# A nanobody against nascent polypeptide-associated complex protein

Methionine is the signature residue of this site on nascent polypeptide-associated complex protein. Several of these flexible, nonpolar side chains lie along a helical stretch, near strands that mix hydrophobic, polar and acidic residues.

Target sequence: MFGGGGMNPRKMQQMMEQMGIDVDELDATEVVISLDDGTEVVFSDPDVTKMDARGQETYQVLGDPVERDAADAIEAAPADDSDDTDDDDAIPQGDVDIVVQRASVPEDEAREALEAADGDLAAAIDHVDE

Starting nanobody: QVQLQESGGGLVQAGGSLRLSCAASGRTSILNWLGWFRQAPGKEREFVAAVLGILGDLYYADSVKGRFTISRDNAKNTVFLQMNSLKPEDTAVYYCAGIEVATRHKRLHITSYWGKGTQVTVSS

The two are predicted to dock like this:
Amino acid sequence: MFGGGGMNPRKMQQMMEQMGIDVDELDATEVVISLDDGTEVVFSDPDVTKMDARGQETYQVLGDPVERDAADAIEAAPADDSDDTDDDDAIPQGDVDIVVQRASVPEDEAREALEAADGDLAAAIDHVDE
Amino acid sequence: QVQLQESGGGLVQAGGSLRLSCAASGRTSILNWLGWFRQAPGKEREFVAAVLGILGDLYYADSVKGRFTISRDNAKNTVFLQMNSLKPEDTAVYYCAGIEVATRHKRLHITSYWGKGTQVTVSS
Repeated sequence: MFGGGGMNPRKMQQMMEQMGIDVDELDATEVVISLDDGTEVVFSDPDVTKMDARGQETYQVLGDPVERDAADAIEAAPADDSDDTDDDDAIPQGDVDIVVQRASVPEDEAREALEAADGDLAAAIDHVDE
Repeated sequence: QVQLQESGGGLVQAGGSLRLSCAASGRTSILNWLGWFRQAPGKEREFVAAVLGILGDLYYADSVKGRFTISRDNAKNTVFLQMNSLKPEDTAVYYCAGIEVATRHKRLHITSYWGKGTQVTVSS
């Protein structure tokens, strides 16, 4: 017999919750770990488990990660220096900051690119790189 | 597979001490939680103490806090329970338990692994 030794998973989870330990799955599409040397460890479509134990949160990430430079998420312009032009527009500052970071361009060029692309971040980034 | 083997149980007088050991073998890296439960005659199995995850946070039931100390030797995949100031109420079969918590294919799974248990008897 199993005099409690074969405790089913639901009862075990309930006991852990009584001890102040909550476990959940997260429906993550991506996990990115940005390292201080400028590289990223990227998990695409990973299995993620969140455990909260007395206010301490831990995340277990299972998948096949790849390493990349952070600059690979922002296509670097072939030109050596692309920050130079001042123009303002009514485009949200958050989107402008994304284009500045992604395309390595001045804020005013990012605004112009977003305006020309009707606010489409991907198109604006591609536009500036031309 | 994970296998758990307890040792160190026995008969001791009230106020005495015992040290339990649990050796884990097999795919032990899958365990998020390793620790001790106990079951006294006529009672349900209850939590005693555990070591949580790689961070090594320690958890104790209120009834044993201050008297019992759990520790882990990661190099040997062994967890210990030092039981001091034992009382007759601590008489029970002590089980080592390991718990795997993982998400596979976006679904949470909780699996428990148990030893056979070791008897601790505390006499008056």

Both chains are numbered sequentially, without an antibody numbering scheme. All structures and effects described here came from modelling, and none was checked by experiment. Each variant was built on the current lead, initially the starting nanobody, and compared with it.

## The loops facing the target's strands

The first mutation, Leu58→Phe, altered a CDR2 residue with no stable target contact. Predicted binding was essentially unchanged, and leucine stayed. The phenylalanine found no partner either.

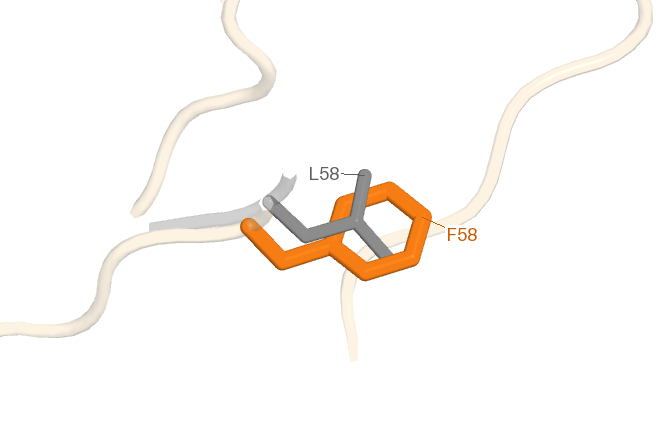
Leu58→Phe, with the old side chain gray and the new one orange; target residues, blue in these close-ups, are too distant to appear. Here and below, any dashes link polar atoms that lie close in one sampled model; the description keeps to bonds found in a majority of the models.

Thr103→Leu replaced a CDR3 residue that packed against target Glu25 and Asp47 and hydrogen-bonded to the Val48 backbone and Thr49. The mutation was predicted to diminish binding sharply and was dropped. No reliable pose emerged, probably because leucine brought extra bulk and no hydroxyl to a polar site.

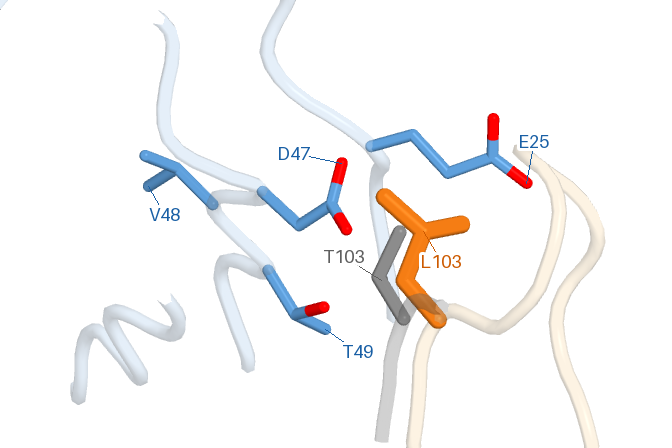
Thr103→Leu beside target Glu25, Asp47, Val48 and Thr49.

Further along CDR3, Leu108→Asn changed a side chain lying across target Val23, Asp24 and Glu25. Predicted binding fell steeply, so leucine remained. The complex could not be modelled with confidence, suggesting that a small amide was a poor substitute for nonpolar cover over this strand.

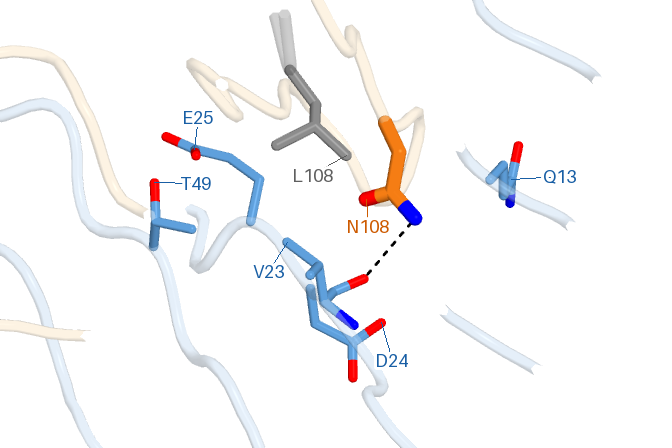
Leu108→Asn with target Gln13, Val23, Asp24, Glu25 and Thr49.

Thr103→Ile returned to the threonine bonded to target Val48 and Thr49, this time preserving its branched shape. This too was predicted to diminish binding greatly and was discarded. With no dependable pose for either hydrophobic replacement, the hydroxyl seemed to matter more than the branching.

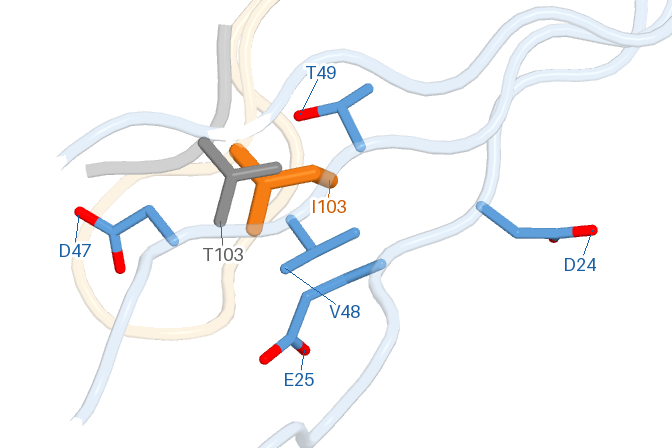
Thr103→Ile among target Asp24, Glu25, Asp47, Val48 and Thr49.

In CDR1, Asn32→Asp put a charge on a residue that only grazed target Met51 and Gln60. The model predicted diminished binding, and the starting design remained the lead. The pose became uncertain. A carboxylate may have been unwelcome near an acidic target, although such faint contacts offered little explanation.

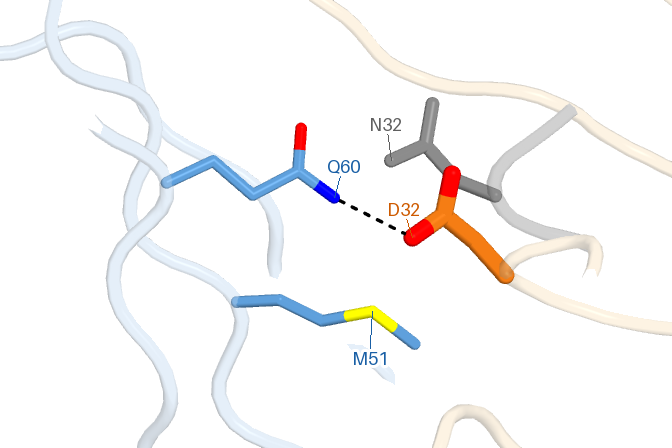
Asn32→Asp near target Met51 and Gln60.

## CDR2 and the helical face

Gly53→Leu added a side chain at a CDR2 position with no steady hold on the target. It was predicted to boost binding, and this variant became the current lead. Leu53 made no lasting contact itself, but binder Trp33 gained target Ile21 and binder Phe37 gained Met7 and Met12, while binder Ile99 lost Met16. The effect was presumably indirect, perhaps through restricting the loop's shape.

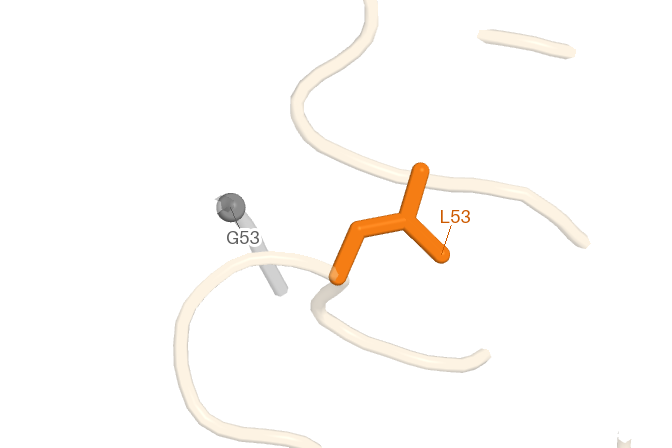
Gly53→Leu, with no target residue near enough to draw.

Ile110→Phe enlarged a CDR3 residue resting on target Met12 and Gln13. Binding was predicted to diminish, so isoleucine was retained. The ring additionally reached target Pro9, Met16 and Val23, and other binder residues gained contacts, but binder Phe37 lost Met12 and Val101 lost Val23. The larger group may have displaced neighbors that already fitted well.

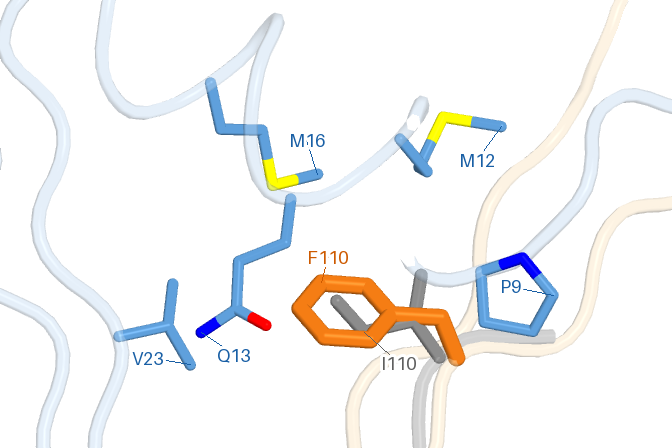
Ile110→Phe against target Pro9, Met12, Gln13, Met16 and Val23.

Leu52→Gln introduced an amide where CDR2 touched target Met51. The prediction hardly moved, and the lead stood. Glutamine gave up that contact, which suggested that it had contributed little.

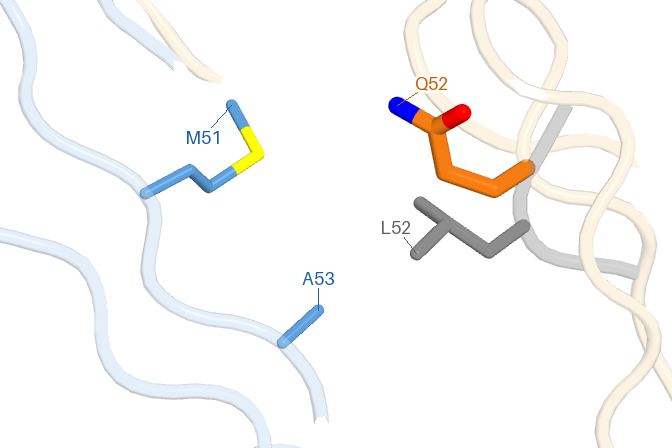
Leu52→Gln beside target Met51 and Ala53.

Ile54→Asp placed an acid at another CDR2 position lacking a persistent contact. It had no appreciable effect on predicted binding and was not adopted. The aspartate also stayed free of the target, although neighboring Leu55 picked up target Thr58.

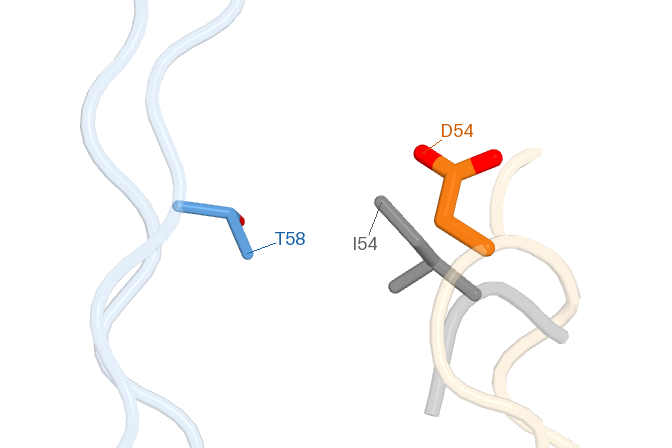
Ile54→Asp near target Thr58.

## Across the three loops

Leu55→Ser/Tyr59→Ile/Thr103→Asp altered three contacts at once. Leu55 had touched target Gln56; Tyr59 had covered Met19, Ile21 and Arg54; and Thr103 had bonded to Val48 and Thr49. A large loss of binding was predicted, and the variant was set aside. The pose shifted, Ser55 lost contact, and Ile59 kept the tyrosine's partners. Asp103 retained one hydrogen bond to Thr49 but sat close to target Glu25 and Asp47. Charge repulsion was a plausible cause, though the three effects could not be separated.

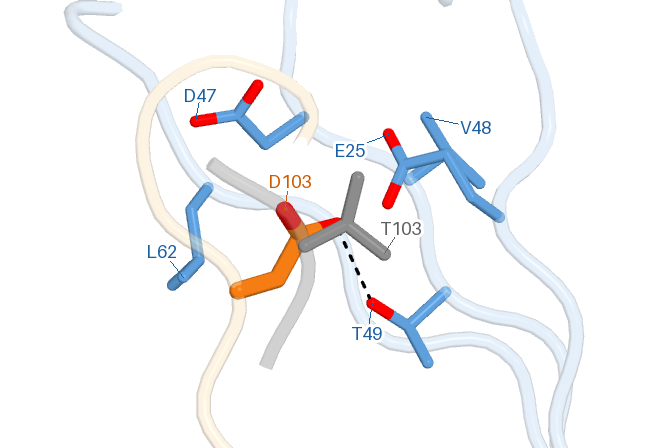
Thr103→Asp with target Glu25, Asp47, Val48, Thr49 and Leu62.

Ile99→Ala/Leu108→Pro/Ser112→Thr lay entirely within CDR3. Ile99 had packed on target Met12, Leu108 had spanned Val23 to Glu25, and Ser112 had brushed Met7 and Met12. Together the mutations were predicted to diminish binding severely, and none was kept. No credible pose remained. Reduced nonpolar packing or a proline-distorted loop could have been responsible.

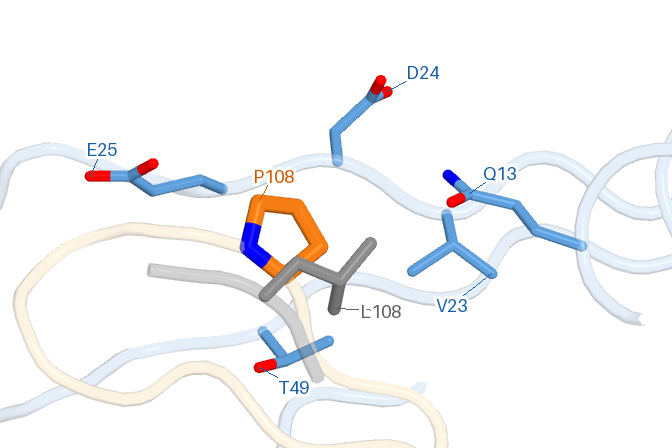
Leu108→Pro with target Gln13, Val23, Asp24, Glu25 and Thr49.

Trp33→Leu shrank a CDR1 side chain that lay against target Ile21. A boost in binding was predicted, making this the current lead, with Leu53 carried along. Leu33 kept Ile21 and added Met16, while binder Leu55 gained target Thr58. A smaller aliphatic group probably settled into this nonpolar patch more easily than the rigid indole.

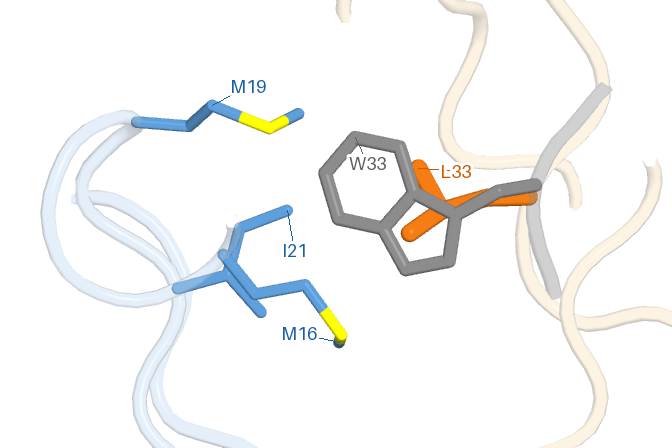
Trp33→Leu among target Met16, Met19 and Ile21.

Gly56→Asp/Asp57→Tyr/Val101→Tyr combined two CDR2 positions that lacked stable contacts with one in CDR3. Val101 had packed on target Met16, Val23 and Met51 and made a backbone hydrogen bond to Gln60. The combination was predicted to boost binding, and all three mutations entered the lead. Asp56 remained unengaged, whereas Tyr57 lay on target Ala53 and Arg54. Tyr101 kept the valine's packing partners and added Thr49, but lost the Gln60 bond. Elsewhere, binder Arg45 bonded to the target Gly5 backbone, and binder Asn32 and Leu108 each shed a contact. Broader aromatic packing may have helped, but no mutation could be credited alone.

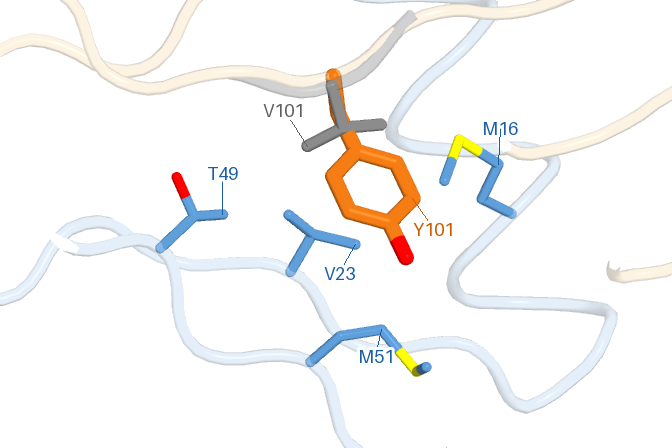
Val101→Tyr against target Met16, Val23, Thr49 and Met51.

Leu52→Gly/Tyr59→Ser/Thr103→Ile replaced the residues touching, respectively, target Met51, the Met19/Ile21/Arg54 patch, and the strand around Thr49. Predicted binding diminished drastically, leaving the lead as it was. The model gave no trustworthy pose. Thr103→Ile had done as much by itself earlier, so little could be concluded about the other two mutations.

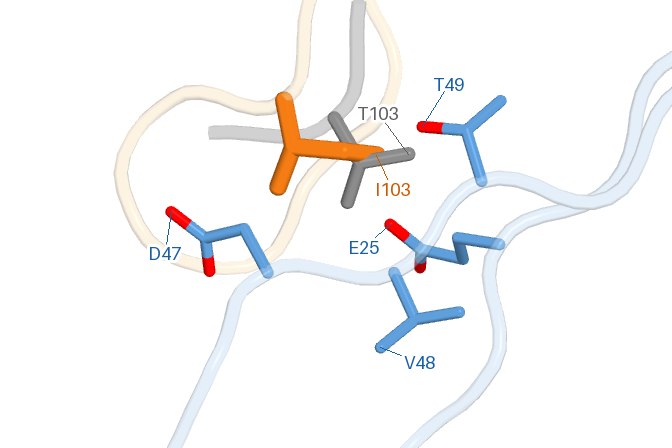
Thr103→Ile beside target Glu25, Asp47, Val48 and Thr49.

Tyr57→Arg exchanged the CDR2 ring lying on target Ala53 and Arg54 for a positive side chain. This was predicted to diminish binding, and tyrosine stayed. Arg57 hydrogen-bonded to the Ala53 backbone but lost the packing. Binder Leu58 and Tyr59 also lost their contacts with Arg54, and binder Arg45 its bond to Gly5, although Ile54 gained target Thr58. Target Arg54 apparently suited a flat ring better than another positive charge.

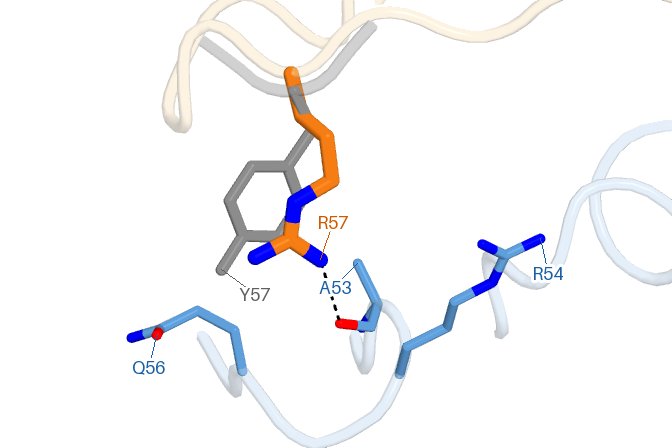
Tyr57→Arg near target Ala53, Arg54 and Gln56.

## The assembled interface

The best design carried Trp33→Leu/Gly53→Leu/Gly56→Asp/Asp57→Tyr/Val101→Tyr. It was predicted to bind far better than the starting nanobody, with a confidently modelled interface.

Final nanobody: QVQLQESGGGLVQAGGSLRLSCAASGRTSILNLLGWFRQAPGKEREFVAAVLLILDYLYYADSVKGRFTISRDNAKNTVFLQMNSLKPEDTAVYYCAGIEYATRHKRLHITSYWGKGTQVTVSS

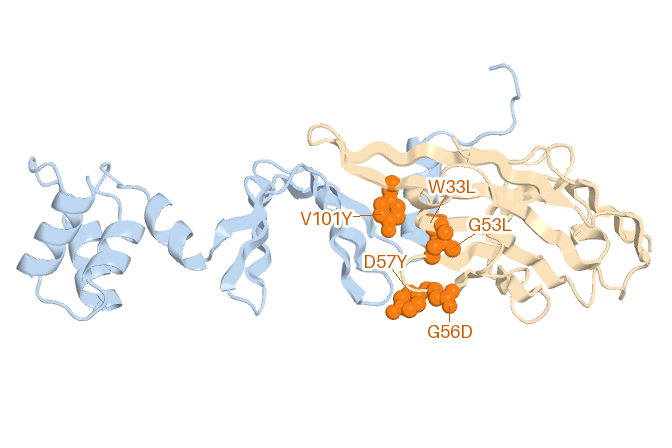
The final complex, with the target pale blue, the binder pale orange and the mutated side chains as orange spheres.

At the target's strands, the predictions favored a small hydroxyl residue at binder position 103, bonding to Val48 and Thr49, and leucine at 108 over Val23 and Glu25. Binder His105 and Lys106 added backbone bonds to Asp47, and Lys106 formed a salt bridge with Asp45, though neither binder residue was varied.

The target's methionine-rich face was best served by nonpolar groups of suitable size: leucine at binder position 33 and isoleucine at 110, alongside Phe37, Phe47, Ile99 and Trp114. Tyrosine was preferred to arginine at 57, beside target Arg54, while Tyr101 was supported only as part of a combination. Leucine at 53 was favored without a direct contact, and positions 52, 54 and 58 tolerated the single substitutions tried.

The predictions argued against hydrophobic residues at binder position 103, and less conclusively against an acid there. They also disfavored asparagine at 108, aspartate at 32, and larger aromatic rings at 33 and 110, even when a ring touched more of the target.